Student: The target is serine O-acetyltransferase from Halobacteriales: MMIDRIITYPVQFLLNTIRWLFYGTYNSIVAQDVRFLFSSFCSQRLPLSTSFPHPVGVVISSDSPIGENVSILQNVTIGGNGDGIAPRIGDDVTIHSGAVVVGDIDIGDGAVIGANSVVLSDVPAGATVVGAPAHVVKEP

The starting design is a nanobody: QVQLQESGGGLVQAGGSLRLSCAASGSISSFSLITWYRQAPGKQREWVATMLGDVIRVYASSVEGRFTLSRDNAKNTVYLQMNSLKPEDTAVYYCNLRYRKKEYWGQGTQVTVSS

Backbone model:
Amino acid sequence: MMIDRIITYPVQFLLNTIRWLFYGTYNSIVAQDVRFLFSSFCSQRLPLSTSFPHPVGVVISSDSPIGENVSILQNVTIGGNGDGIAPRIGDDVTIHSGAVVVGDIDIGDGAVIGANSVVLSDVPAGATVVGAPAHVVKEP
Amino acid sequence: QVQLQESGGGLVQAGGSLRLSCAASGSISSFSLITWYRQAPGKQREWVATMLGDVIRVYASSVEGRFTLSRDNAKNTVYLQMNSLKPEDTAVYYCNLRYRKKEYWGQGTQVTVSS
């Protein structure tokens, strides 16, 4: 009984911690997927609605406001430099794999950032952009 | 008002190296977005590389592995080290600085790579 308690409590604590990380991912990027902890970087608290379909290689500036229902795929960089100047991401934005979004820019609500694009300028709401540097290929 | 001055262009043989400099007349914020563009005669301006701070450096696929961005904050200068140069790298190279919705351009420096 003593041995069972000693072994059970540490194992149960570890399992509950892992469970909290996975189920608590609703509540923060750090807890959404353990793979994010080892392969990505974001030190800000994000909206609960943020989605990371493939949470690998993601870097998000702590100064970037992120809207609701944003989807961020693998190898995305949202880059600011720590003086409060960073990309501002609207609601319902989708940022496809390998995209780089940097600078003092606004990404409008519902925008779609194409894979491997380099976004250096504002993106209109509802627009789809692709390329390096990114350009609009679909208006809202 | 920021003024940008490119330098370091010139004539070089294929396989050679050049280092371009972009010097600013005032302090370059570490939060400034520095971009190099190039334009060959009769072609559209082409994005080459972008730098933000000390961490973010992105390169066009045509130059990745050959070109390297760096900066010297004490000199308010950003560098583009160009190695393994090819004739298709021949262009006028422009430095661009963007900060707080303001955009500044240099006058350009010619790079010519002979075969």

How does it sit on the target?

Tutor: Numbering sequentially along each chain, the binder's F31 in CDR1 lies against target loop residues N81, G82 and D83. Framework W47 covers target V118, A132 and P133. In CDR2, L52 meets target G80 and N81, I56 meets target G79 and V102, and V58 meets target V100. In CDR3, R98 hydrogen-bonds to target L120 and S121, while Y99 and R100 touch target I85. Salt bridges join R100 to target D83, and K101 to target D106 and D122. All structures and outcomes here are computed predictions, untested by experiment.

Student: Each trial is compared with the best design so far, the template. Does the binder swap L52->V tighten or loosen the modelled complex?

Tutor: Neither; it is about unchanged, and L52 stays. The shorter valine trades target G80 and N81 for V102, apparently an even exchange.

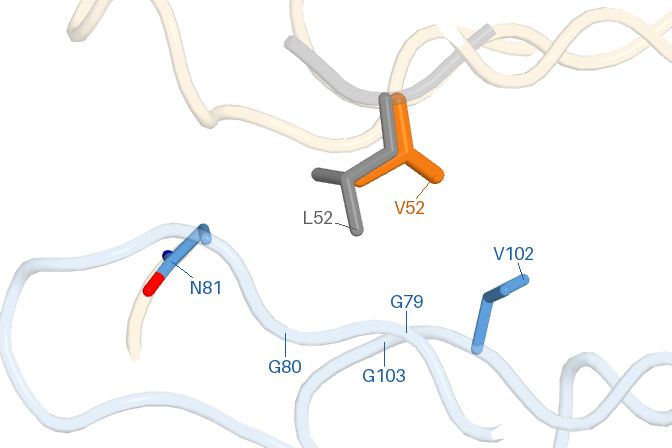
L52->V near target G80, N81 and V102, with the old side chain gray, the new one orange and target residues blue. Throughout, dashed lines are the polar contacts of just the one model drawn; the description keeps to bonds found in a majority of the models.

Student: Do S32->A and G53->N together reduce binding?

Tutor: No, they increase predicted binding, and both enter the template. Position 32 has no lasting target contact either way. G53 only grazes target N81, whereas asparagine hydrogen-bonds to the target's G80 backbone. That bond may help, but neither swap is tried alone.

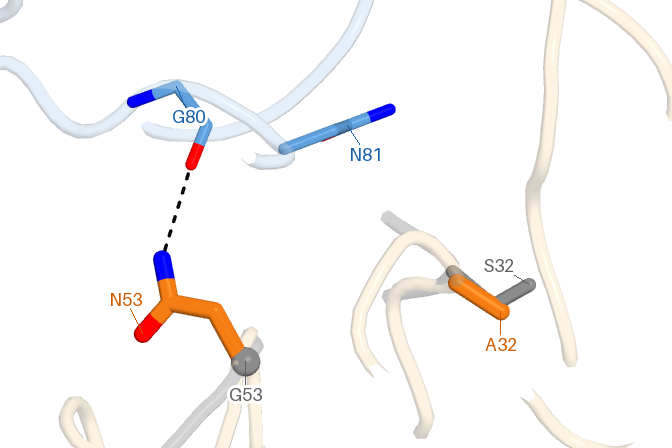
G53->N and S32->A, with target G80 and N81.

Student: Tell me plainly whether L52->R helps or harms binding.

Tutor: It harms predicted binding greatly. Leucine rests against target N81 and V102; with arginine, the binder has no reliable placement. A long, charged side chain probably fits this partly nonpolar spot poorly.

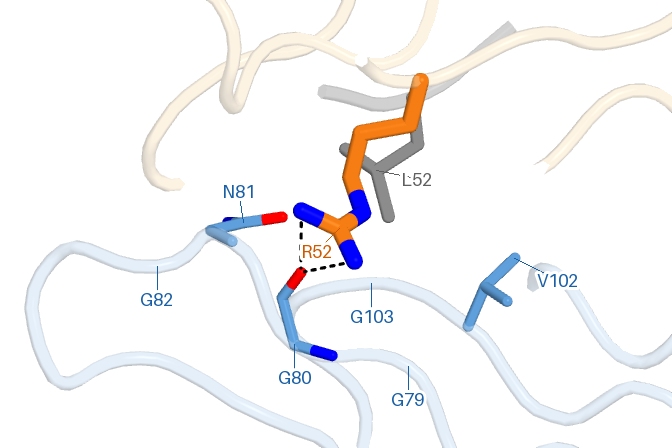
L52->R beside target N81 and V102.

Student: Does Y99->L weaken binding?

Tutor: Yes, it is predicted to weaken it sharply. The template's Y99 hydrogen-bonds to target D83, which a leucine side chain cannot do. That may be the cause, though the variant's position is too uncertain to read new contacts.

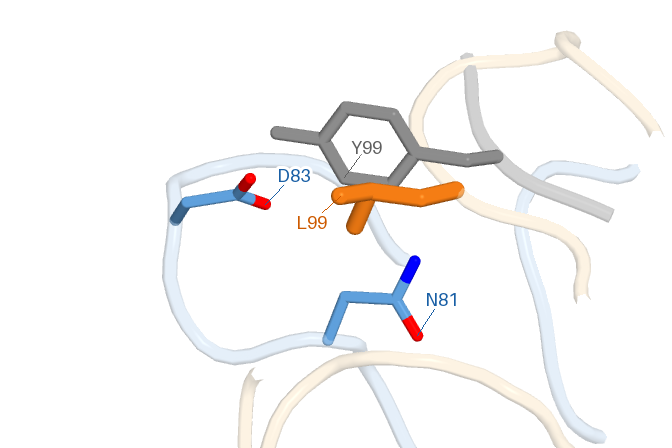
Y99->L near target N81 and D83.

Student: Do F31->K and R98->K give better affinity than the template has?

Tutor: Yes, better predicted affinity, so both are kept. K31 retains contact with target N81 and D83 but not G82. K98 preserves arginine's hydrogen bonds to target S121 and the L120 backbone. Elsewhere, L52 gains target G79, N53 loses its bond to target G80, and R100 leaves target I85. Lysine may suit the acidic surroundings of position 31, but the credit belongs to the pair.

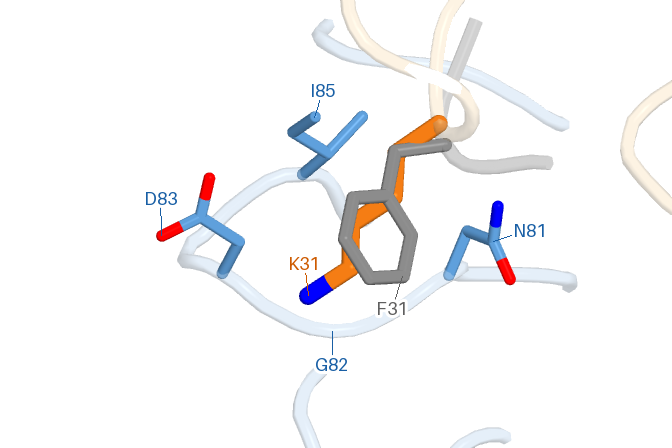
F31->K beside target N81, G82 and D83.

Student: Would you keep or drop a variant with T50->L and K98->Y?

Tutor: Drop it; modelled binding suffers badly. T50 and K98 both contact target L120, and the variant finds no dependable arrangement. Bulkier side chains may crowd that spot, though either swap could be responsible.

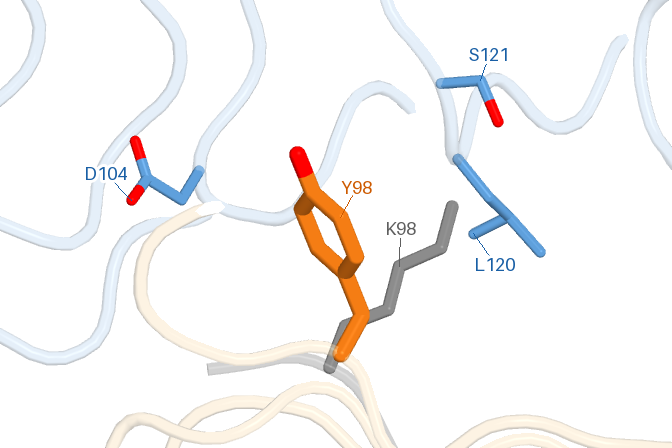
K98->Y near target L120 and S121, with the variant laid onto the earlier design's pose.

Student: Do R100->K and K101->E tighten or loosen the complex?

Tutor: They loosen the modelled complex greatly, leaving its geometry unclear. In the template, R100 pairs with target D83, and K101 with target D106 and D122. Glutamate would plausibly be repelled by those aspartates despite the target's nearby R88, but losing arginine may also cost something.

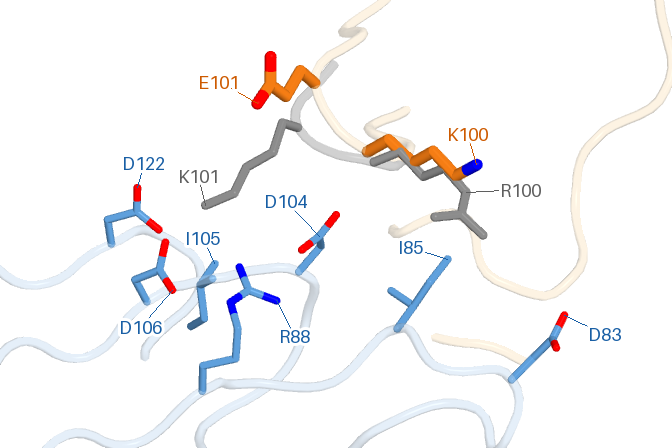
R100->K and K101->E among target D83, R88, D106 and D122.

Student: Does K98->N reduce binding?

Tutor: No, predicted binding holds, and the template keeps K98. Asparagine gives up the hydrogen bonds to target L120 and S121, while R100 regains target I85. Those bonds therefore seem dispensable, or easily offset.

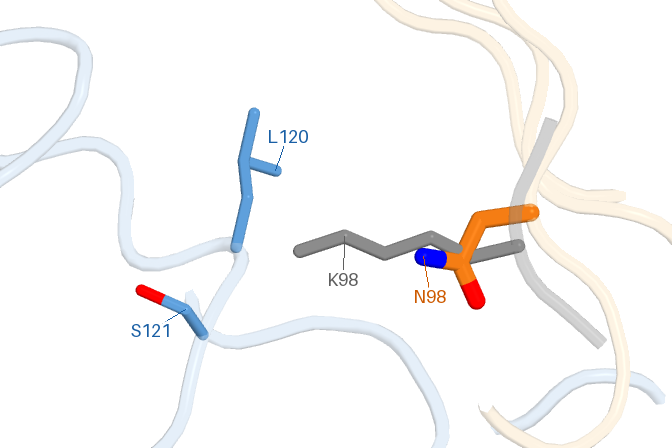
K98->N beside target L120 and S121.

Student: Plainly, do Y99->W and K101->F help or harm?

Tutor: They harm computed binding severely, and no trustworthy pose emerges. Y99 bonds to target D83 and touches I85, while K101 engages target D104, D106 and D122. Phenylalanine cannot form salt bridges and tryptophan lacks tyrosine's hydroxyl, so both may contribute.

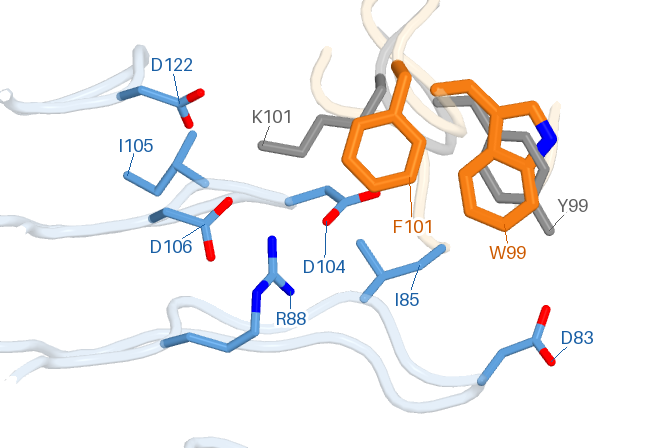
Y99->W and K101->F near target D83, D106 and D122, with the variant superimposed on the earlier design's pose.

Student: Do L33->F and T50->S weaken binding?

Tutor: Yes, in the prediction they do. Phenylalanine touches target V102 as leucine does, but serine, lacking threonine's methyl, scarcely reaches target L120. W47 gains target L120 and V58 gains target V118, while K98 loses its hydrogen bonds. The rearranged packing may be less snug, though neither swap is isolated.

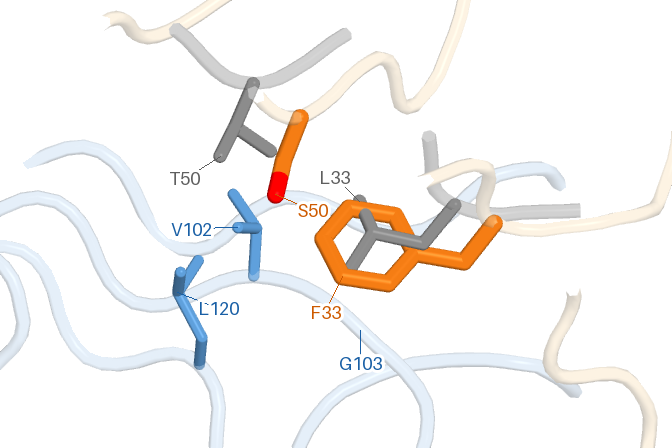
L33->F and T50->S with target V102 and L120.

Student: Does S29->I give better affinity than the template?

Tutor: Yes, better computed affinity, and it is carried forward. Neither side chain steadily touches the target, and K31 loses its packing against target N81, so the contacts don't explain the gain.

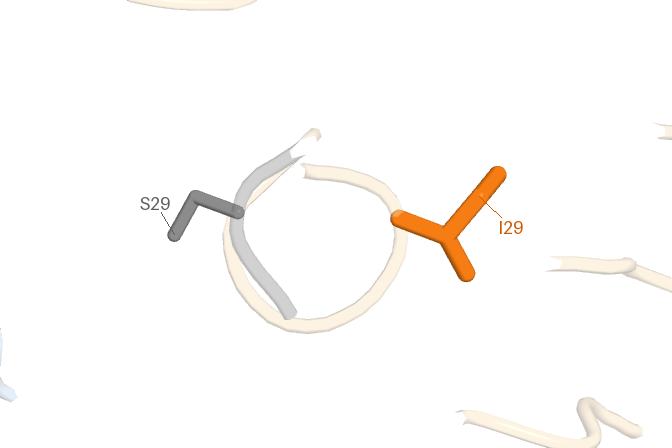
S29->I, with the old binder laid onto the new pose and no target residue close enough to draw.

Student: Would you keep or drop V55->D?

Tutor: Keep it; predicted binding improves. Neither residue holds a target contact, although V58 now reaches target V118. Aspartate might suit a solvent-facing position or shift the loop, but that is conjecture.

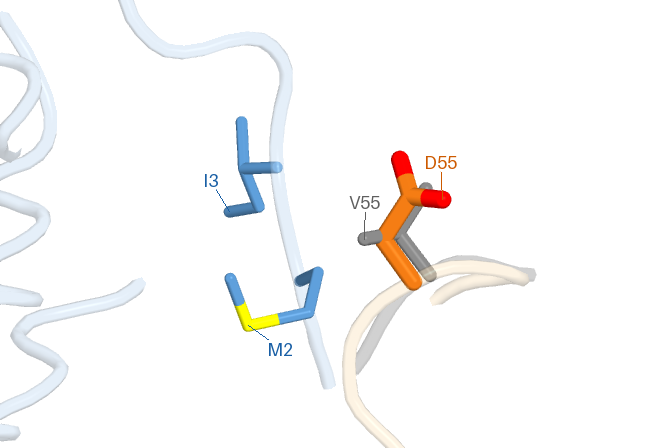
V55->D with target M2 and I3.

Student: In the model, does V58->F tighten or loosen the complex?

Tutor: It loosens it. Valine lies against target V100 and V118, whereas phenylalanine meets target T77 and V100. Meanwhile I56 loses target T77 and T50 loses target L120, suggesting that the ring displaces its neighbours.

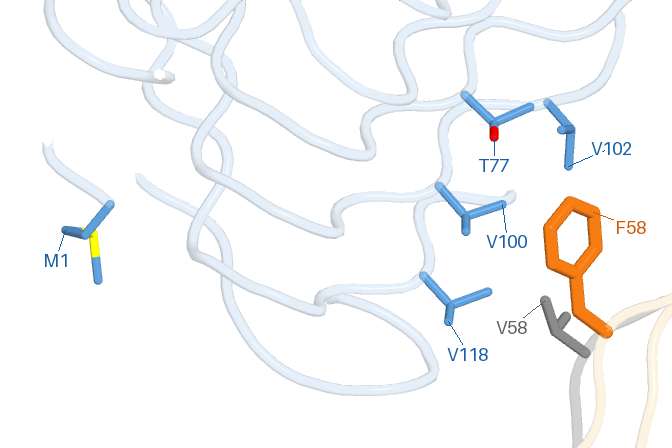
V58->F among target T77, V100 and V118.

Student: Does I56->L reduce binding?

Tutor: Yes, it reduces predicted binding. Leucine keeps isoleucine's contact with target T77 and adds target V102, so the contacts alone don't account for it. Isoleucine's branching next to the backbone may fit better.

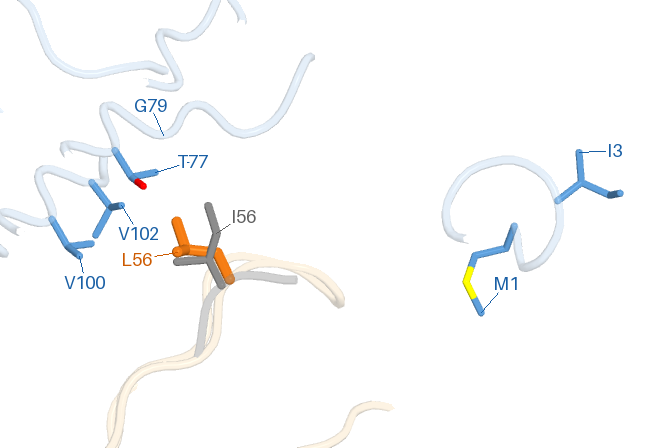
I56->L near target T77 and V102.

Student: Tell me whether I56->T helps or harms.

Tutor: It harms modelled binding greatly. Threonine loses target T77 and finds no steady replacement. T50, L52 and K98 also lose contacts with target L120, N81 and S121, respectively. Threonine branches like isoleucine but is smaller and polar, so nonpolar bulk seems to matter as well as shape.

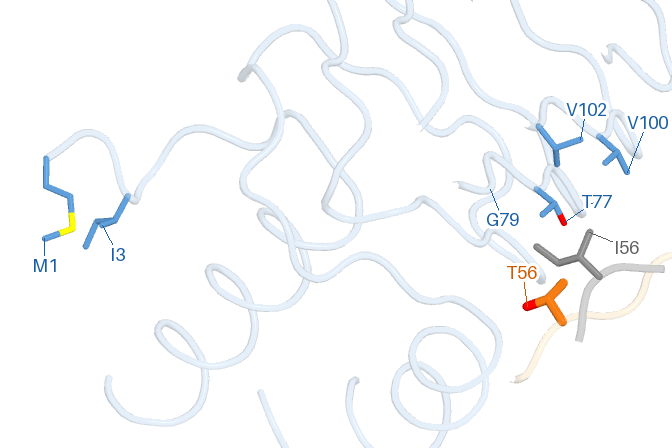
I56->T near target T77, V100 and V102.

Student: Do I56->F and Y99->V weaken binding?

Tutor: Yes, the predicted loss is large. Phenylalanine extends from target T77 to V100 and V102, but valine loses tyrosine's bond to target D83. T50 leaves target L120, V58 leaves target V100, and K101's backbone loses its bond to target D104. Wider local packing apparently fails to compensate, though blame can't be divided between the swaps.

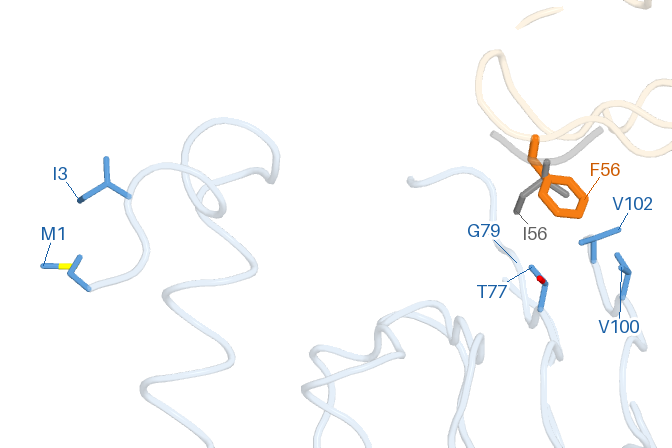
I56->F beside target T77, V100 and V102.

Student: Do T35->A and D55->S give better affinity than the template?

Tutor: No, poorer predicted affinity. Alanine loses threonine's faint touch on target L120, and position 55 has no stable contact either way. Such small contact changes leave the decline largely unexplained.

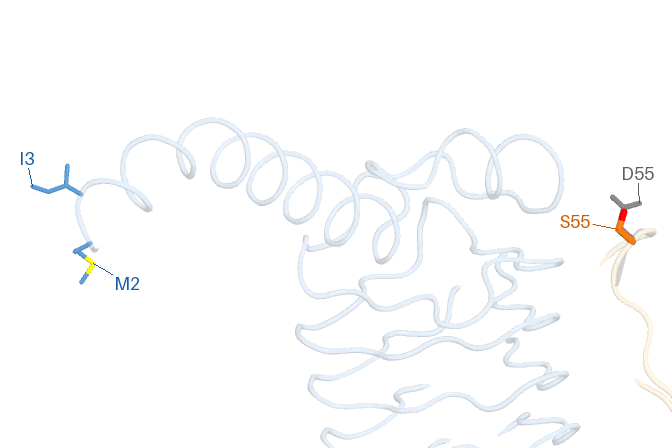
D55->S with target M2 and I3.

Student: Would you keep or drop Y99->V with R100->Y?

Tutor: Drop it; expected binding suffers. Y100 retains arginine's packing against target I85, but both Y99's hydrogen bond and R100's salt bridge to target D83 disappear. Leaving that aspartate without these partners is a plausible cause.

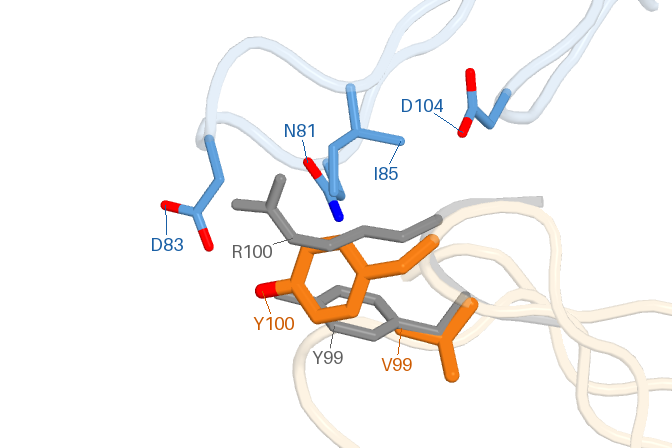
Y99->V and R100->Y near target D83 and I85.

Student: Which design comes out best overall?

Tutor: The one carrying S29->I, F31->K, S32->A, G53->N, V55->D and R98->K. It is predicted to bind far better than the start, with moderate confidence in its interface.

Its sequence is: QVQLQESGGGLVQAGGSLRLSCAASGSIISKALITWYRQAPGKQREWVATMLNDDIRVYASSVEGRFTLSRDNAKNTVYLQMNSLKPEDTAVYYCNLKYRKKEYWGQGTQVTVSS

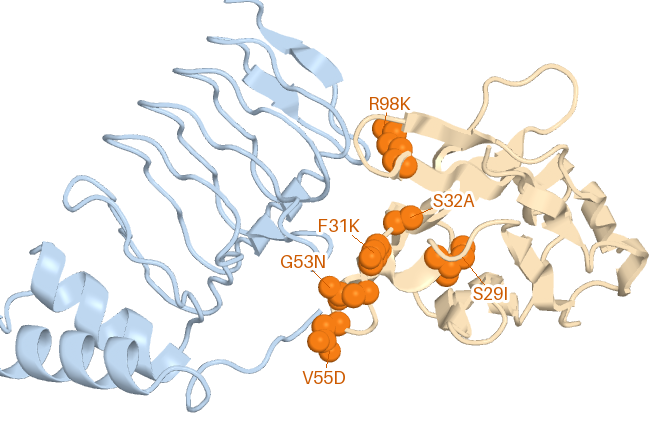
The whole final complex, with the target pale blue, the binder pale orange and side chains that differ from the start as orange spheres.

Student: So what does this target want from a binder?

Tutor: The predictions favor hydrogen-bond donors and positive charge facing its acidic loops: Y99 and R100 at target D83, and K101 at target D104, D106 and D122. Of those binder positions, only 99 is varied alone.

They also favor medium-sized nonpolar side chains in CDR2: leucine or valine at 52 near target V102, isoleucine at 56 against target T77, and valine at 58 against target V100 and V118. The binder's L33, W47 and T50 complete that surface. Position 98 accepts asparagine as well as lysine. I29 and D55 are favored without steady target contact, while K31, A32 and N53 have support only from paired swaps.

The predictions argue against arginine at 52, leucine or threonine at 56, phenylalanine at 58, and changes that strip the target's aspartates of their CDR3 partners.